# Reading the interface of a helical minibinder on a GIY-YIG protein

The target was a GIY-YIG domain-containing protein from Flavobacteriaceae, and the sequence used may be a single domain of it. The binder was a 71-residue minibinder with two helices joined by a loop.

Target: MITTIDKEITKQLDLIKAFTNELHFEQICQFDLNENLENIPWNILMHPGLYLIEVRNKQNFTFFEEWVNDFKFRWENENYFKKFTPNFKLKRIKAHNKLEEWIPLYIGKSKNIKSRLHGHIYKELNKTTFAMKLLARENMKQETFRISVINLELTNYDAIIPVIENQLRNRINPLIGKQ

Starting binder: MDTDEIIEEIEDVLEHIIDLLEQLGKIASNGSSGSESSREIRSLIKEIEINIELLSLLIKELEEQIEEEEN

Co-folded model of the target and the binder:
Amino acid sequence: MITTIDKEITKQLDLIKAFTNELHFEQICQFDLNENLENIPWNILMHPGLYLIEVRNKQNFTFFEEWVNDFKFRWENENYFKKFTPNFKLKRIKAHNKLEEWIPLYIGKSKNIKSRLHGHIYKELNKTTFAMKLLARENMKQETFRISVINLELTNYDAIIPVIENQLRNRINPLIGKQ
Amino acid sequence: MDTDEIIEEIEDVLEHIIDLLEQLGKIASNGSSGSESSREIRSLIKEIEINIELLSLLIKELEEQIEEEEN
Repeated sequence: MITTIDKEITKQLDLIKAFTNELHFEQICQFDLNENLENIPWNILMHPGLYLIEVRNKQNFTFFEEWVNDFKFRWENENYFKKFTPNFKLKRIKAHNKLEEWIPLYIGKSKNIKSRLHGHIYKELNKTTFAMKLLARENMKQETFRISVINLELTNYDAIIPVIENQLRNRINPLIGKQ
Repeated sequence: MDTDEIIEEIEDVLEHIIDLLEQLGKIASNGSSGSESSREIRSLIKEIEINIELLSLLIKELEEQIEEEEN
């Protein structure tokens, strides 16, 4: 019966969501845009899975709202507010109630994490890639970023990884990108 | 970008468009009653249009990459 198949699929989706609650990003590196780009170990990033990009709070602010208003103002400056770059989501801003040392910016998934992370850092603002394009943002050169990953080699990648990404996004509330 | 990277980008854009359409459908289901709801709808439509344009450009890039690999 189709209703029996539906129930079994629902059970498996619930198991994936429960598994995702125990998943944690593992830090790979920290880097500054004006230096230390060589700290990025590209050779160990050539795997499928999920990635998280975070930015460091540089201690000038007491409250999250103060920090995010400053960072958002600089991110969305007219020189960098381009059609093909991810922008802030109000839903995700509202989900944060305290200012941590590392603030989550972007979560993504890929069959090759290196390729996506490279695009987020090195792509030019006007390229047709939907990426943060960090190096092109002159007003972010003083910022420190952190890359963390989850390595997942899955036979059913296309069916499973979007569920995992959505669950992680809803738990971590990265400020930029997809809803 | 090689062909596989372009295809993955296309898939990501399509996922984003689907998410935006789901949000639009939720607003329509709840009944719009004010200028704030109208503004939110216009914002979603604009974002959808931008992603459709991105999709079109990625498809052109894919065609160009396929031609390069054939030659």

Every structure and outcome here was computed from models of the binding interface, and none was measured.

In the starting model, both helices lay against the target. On helix 1, the binder's E8, E9, D12 and E15 formed salt bridges across a basic patch made of the target's K109, R116 and K178. On helix 2, the binder's E47 and E53 paired with target K89 and K83, respectively, while its L54 and L57 rested on the surface around target F84 and T128.

Each candidate was one mutation of the incumbent, meaning the best design up to that point, and was compared with it. Mutations always refer to the binder.

## 1. E47->L

The candidate under evaluation was E47->L, and it was predicted to be a far looser binder than the starting design. The helix 2 glutamate had formed a salt bridge with target K89, which leucine cannot do. The mutant could not be placed on the target with confidence, so losing that charge pair was a likely cause, though not one that could be inspected. The starting design stayed.

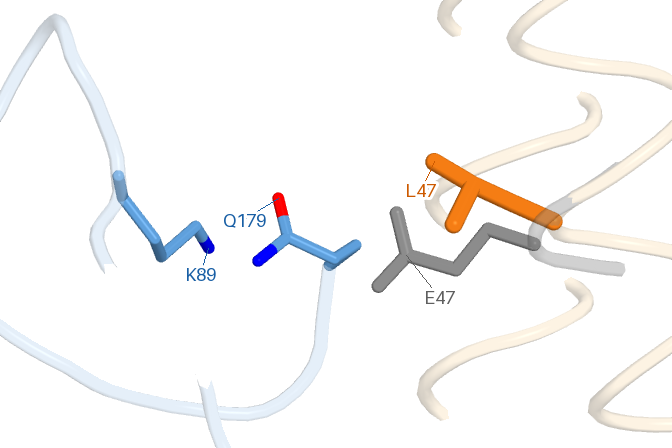
The E47->L site near target K89 and Q179, with the old side chain in gray, the new one in orange and target residues in blue. In every panel, a dashed line is a polar contact in that particular model; the text goes by what most predictions agree on, which may be fewer bonds.

## 2. N51->H

Predicted binding improved after N51->H. The asparagine, also on helix 2, had no consistent partner on the target, whereas histidine packed against target F130. An imidazole ring offers a flat face to a phenyl ring while remaining fairly polar, which plausibly suited this spot. This candidate became the incumbent.

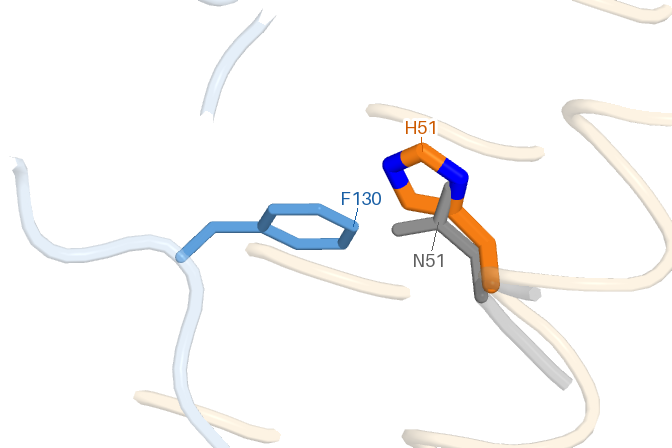
N51->H shown with target F130.

## 3. E15->Q

Following E15->Q, the complex showed impaired binding in the prediction. On helix 1, E15 had bridged target K109 and K178, despite sitting close to the like-charged target E165. Glutamine has nearly the same shape but no charge, and it held no lasting contact.

Elsewhere, binder E9 gained a hydrogen bond to the backbone of target F130, while binder E8 stopped packing on target R116 and binder Q23 lost its hydrogen bond to target Q179. Attraction to the lysines apparently outweighed any repulsion, and E15 was kept.

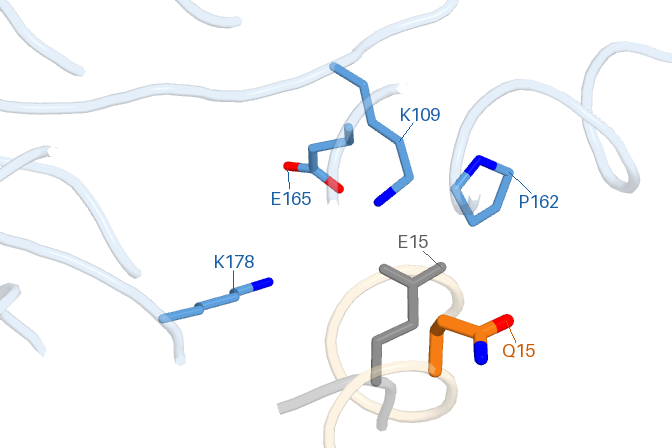
E15->Q among target K109, P162, E165 and K178.

## 4. E9->R

The E9->R form was expected to grip the target about as tightly as the incumbent. This helix 1 glutamate had a salt bridge with target R116 and a hydrogen bond to target T129. Arginine gave those up and put a positive charge beside R116, although it still packed against that residue. Binder H51 also lost its packing on target F130.

The contacts did not explain why a charge reversal cost so little. With no clear gain, E9 remained.

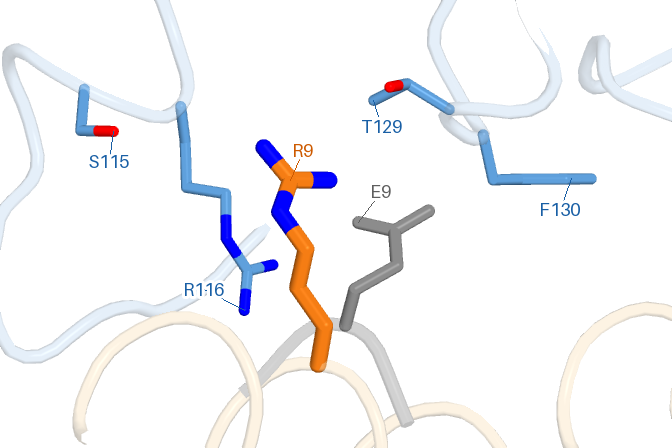
E9->R beside target S115, R116, T129 and F130.

## 5. H51->Y

Next came H51->Y, which gave a looser predicted binder than the incumbent. Tyrosine packed on target F130 just as histidine had. Farther away, binder D19 picked up packing on target K178, and binder E8 lost it on target R116.

The larger ring may have fitted less comfortably, but the contacts offered no clear reason. Simply reaching F130 with an aromatic side chain did not seem to be enough, and H51 stayed.

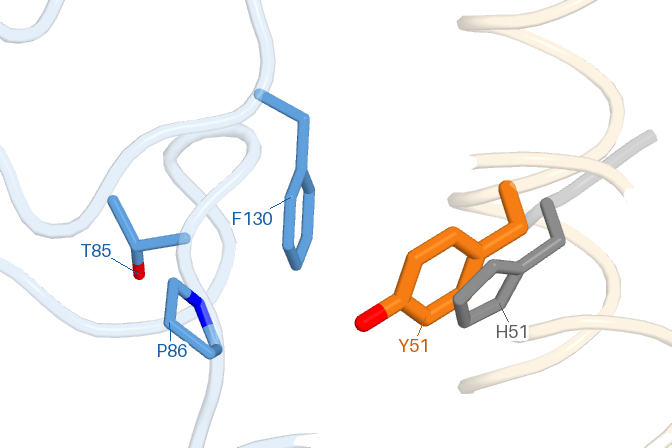
H51->Y with target T85, P86 and F130.

## 6. E47->H

Computed binding deteriorated sharply after E47->H. Histidine can form hydrogen bonds, but it has no negative charge to replace glutamate's salt bridge with target K89, and no reliable bound arrangement emerged. Since a polar ring fared as poorly as leucine, the missing carboxylate looked like the common problem. The mutation was dropped.

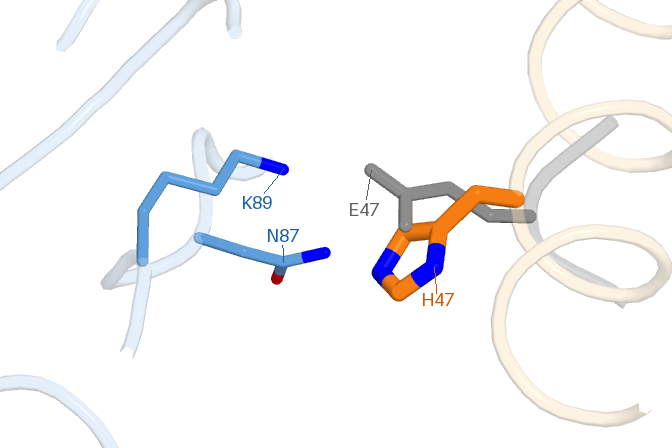
E47->H next to target N87 and K89.

## 7. E15->Y

Following E15->Y, the complex showed severely impaired predicted binding. A bulky, neutral ring replaced the carboxylate that had linked target K109 and K178, and the binder's position on the target became uncertain. The drop was larger than with glutamine, perhaps because a poor fit in charged surroundings added to the lost salt bridges. The incumbent stood.

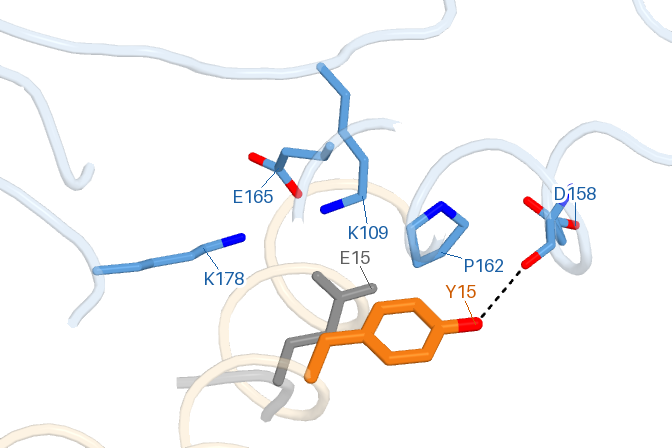
E15->Y among target K109, D158, P162, E165 and K178.

## 8. E15->I

The E15->I form was modelled to grip the target far less tightly. Isoleucine, branched and nonpolar, had no way to pair with target K109 or K178, and again there was no trustworthy model of the complex. Taken together, the variants suggested that losing the charge hurt and that a hydrophobic replacement hurt more. E15 was retained.

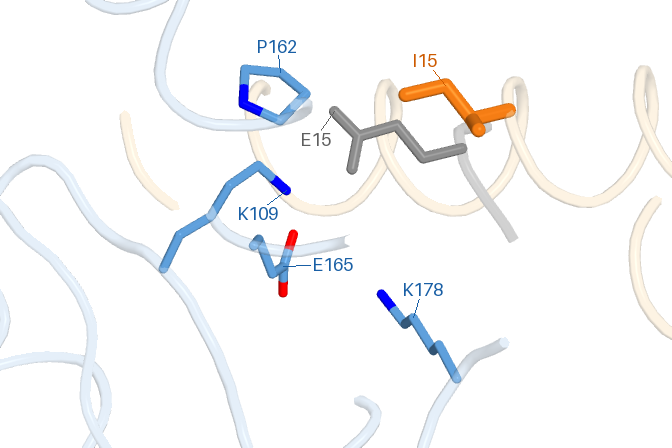
E15->I with target K109, P162, E165 and K178.

## 9. I50->N

With I50->N under evaluation, the result was a tighter predicted binder than the incumbent. On helix 2, isoleucine had packed on target K83 and F84, while asparagine touched only K83. On helix 1, binder H16 gained packing on target F130 and binder D19 on target K178. Against that, binder Q23 lost its hydrogen bond to target Q179, and binder K26 came near the like-charged target K91.

A polar amide may suit the neighborhood of a lysine, or the binder may have settled differently; the local contacts alone did not account for the gain. N50 joined H51 in the incumbent.

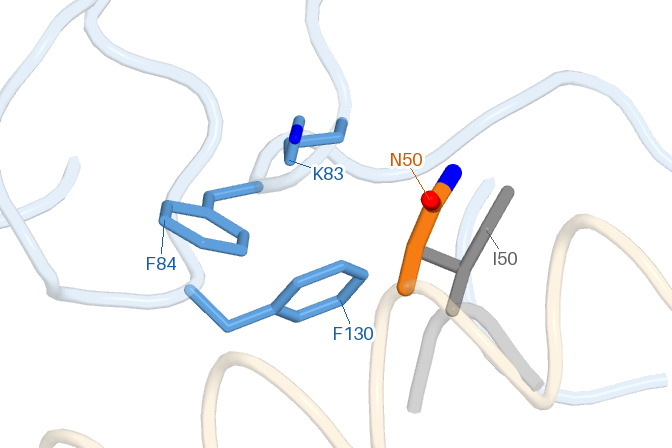
I50->N near target K83, F84 and F130.

## 10. L54->N

Predicted binding deteriorated greatly after L54->N. This helix 2 leucine had nestled against target F84, T128, T129 and F130. Asparagine kept the F84 packing and hydrogen-bonded to the backbone of T128, but lost the rest.

Placing an amide among phenylalanines probably cost more in shed water and nonpolar contact than the hydrogen bond repaid. The mutation was not carried forward.

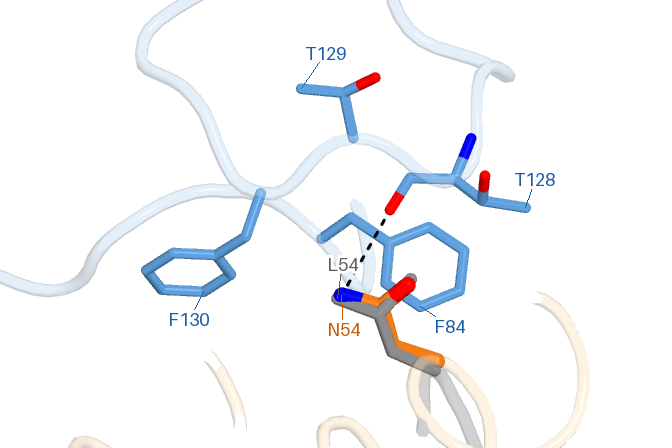
L54->N against target F84, T128, T129 and F130.

## 11. E47->V

Following E47->V, the modelled complex showed heavily impaired binding. In this incumbent, E47 had a hydrogen bond to target N87 as well as its salt bridge with target K89. The short, nonpolar valine made no persistent contact.

A new salt bridge from binder D12 to target K178 and a restored hydrogen bond from binder Q23 to target Q179 did not compensate. This supported the inference that position 47 needed its negative charge, and E47 stayed.

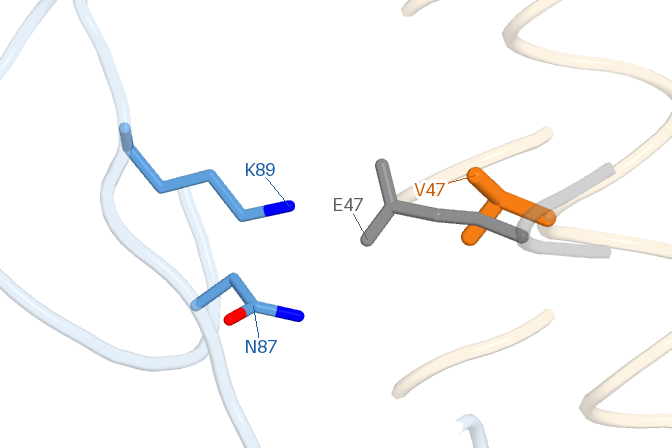
E47->V beside target N87 and K89.

## 12. L54->A

The L54->A form was predicted to grip the target more tightly. Alanine still packed on target F84 and F130 but no longer reached target T128 or T129. Binder H16 also lost its packing on F130, and binder E47 its hydrogen bond to target N87.

Counting contacts would therefore have been a poor guide. One reading is that a methyl group kept the site nonpolar, unlike asparagine, while letting the helix sit more easily than leucine had. Alanine also favors helix formation. A54 was carried forward with N50 and H51.

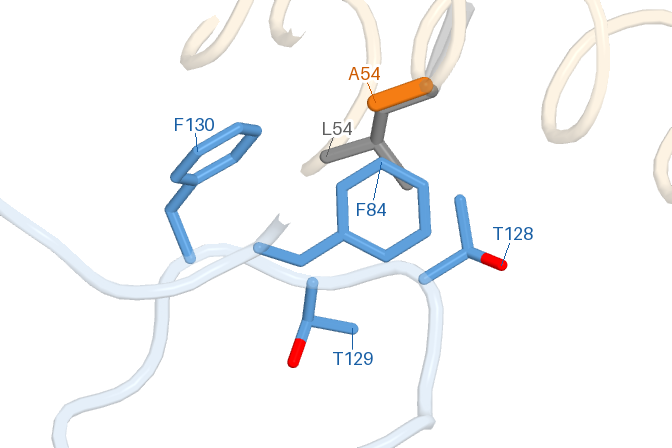
L54->A with target F84, T128, T129 and F130.

## 13. E5->D

The mutation E5->D yielded about as tight a predicted binder as the incumbent. Near the start of helix 1, glutamate had packed on target S115 and hydrogen-bonded to it. The shorter aspartate lost the packing, kept the hydrogen bond and added a backbone hydrogen bond with target R116. Binder N50 also gained a hydrogen bond to the backbone of target K83.

Either acid seemed able to serve the serine, and E5 was left in place.

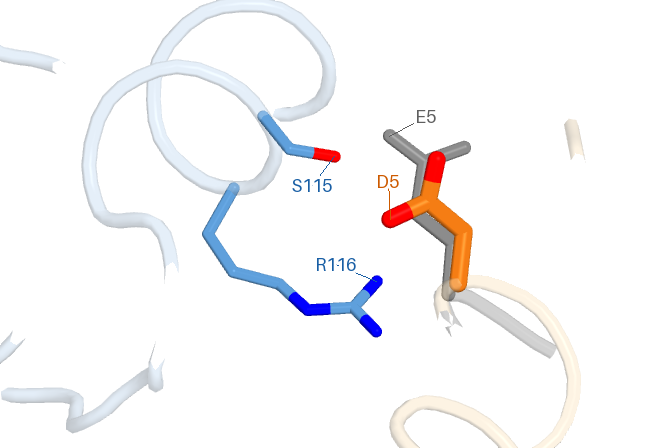
E5->D near target S115 and R116.

## 14. A54->R

Modelled binding deteriorated steeply after A54->R. Arginine packed on target F84 and F130, as alanine had, but brought its positive charge close to target R116. Binder E47 also stopped packing on target N87.

Repulsion and bulk at an aromatic patch were the likely penalties, consistent with this position preferring something small and nonpolar. The incumbent kept A54.

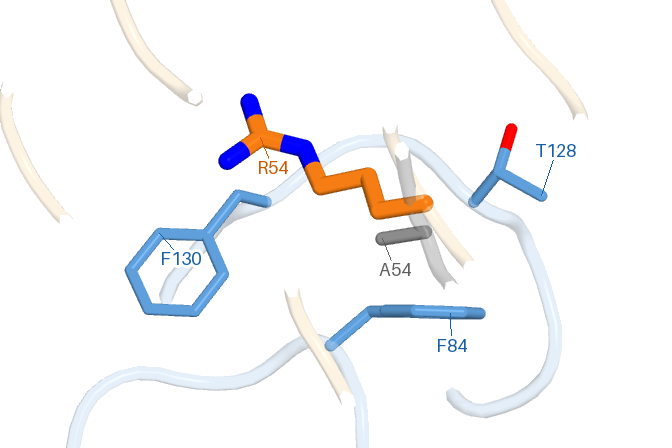
A54->R against target F84, T128 and F130.

## 15. R39->A

Following R39->A, the complex showed essentially unchanged predicted binding. The position lay early in helix 2, and neither arginine nor alanine made regular contact with the target. Removing a long, charged side chain presumably mattered little because it was outside the interface. R39 remained.

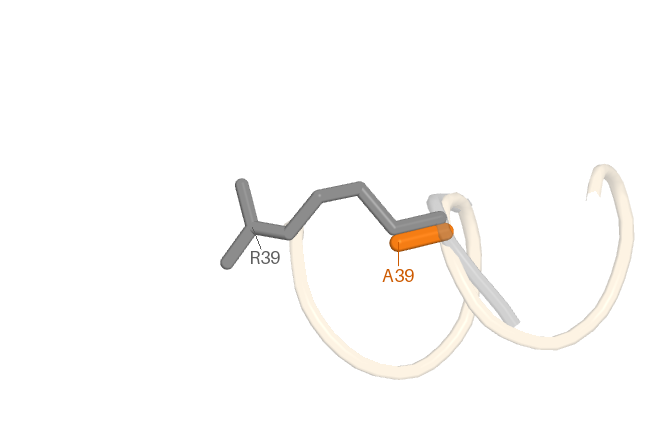
The R39->A site, with no target residue close enough to be drawn.

## 16. S33->G

The S33->G form was computed to grip the target about as tightly as the incumbent. Neither residue engaged the target from this position in the connecting loop. Binder N50 gained a hydrogen bond to the backbone of target K83, but neither that nor glycine's extra flexibility brought a clear benefit. S33 was kept.

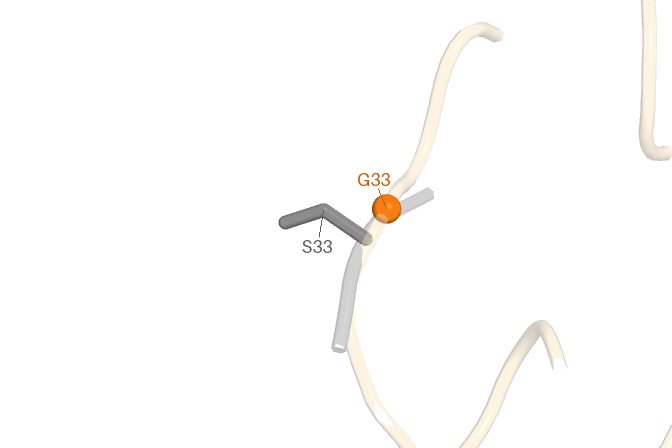
The S33->G site, with no target residue near enough to appear.

## The final design

The best design overall was candidate 12, carrying I50->N, N51->H and L54->A, all on helix 2. It was predicted to bind far better than the starting design, and its interface was modelled with confidence.

Final binder: MDTDEIIEEIEDVLEHIIDLLEQLGKIASNGSSGSESSREIRSLIKEIENHIEALSLLIKELEEQIEEEEN

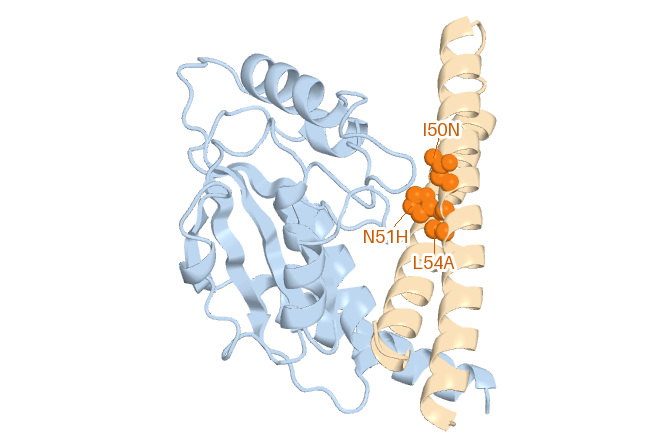
The whole final complex, with the target in pale blue, the binder in pale orange and the side chains that differ from the start as orange spheres.

## What this target wants from a binder

The predictions favored acids facing the target's lysines: binder E47 at K89, and binder E15 between K109 and K178. Every neutral replacement tried at either position weakened predicted binding, usually by a lot. Not all salt bridges were equal, however, since binder position 9 tolerated a charge reversal beside target R116.

Around target F84 and F130, the predictions favored modest size and carefully placed polarity. Binder position 54 did best with a small nonpolar side chain, with leucine behind alanine, and asparagine and arginine were the ones to avoid. Position 51 preferred histidine to asparagine or tyrosine against F130, and position 50 preferred asparagine to isoleucine beside target K83.

Binder E8, D12, H16, D19, E53 and L57 were among the other interface residues in the final model, but they were never varied, so their importance remained untested. Position 5 accepted either acid, and the mutations at 33 and 39, away from the target, made little predicted difference.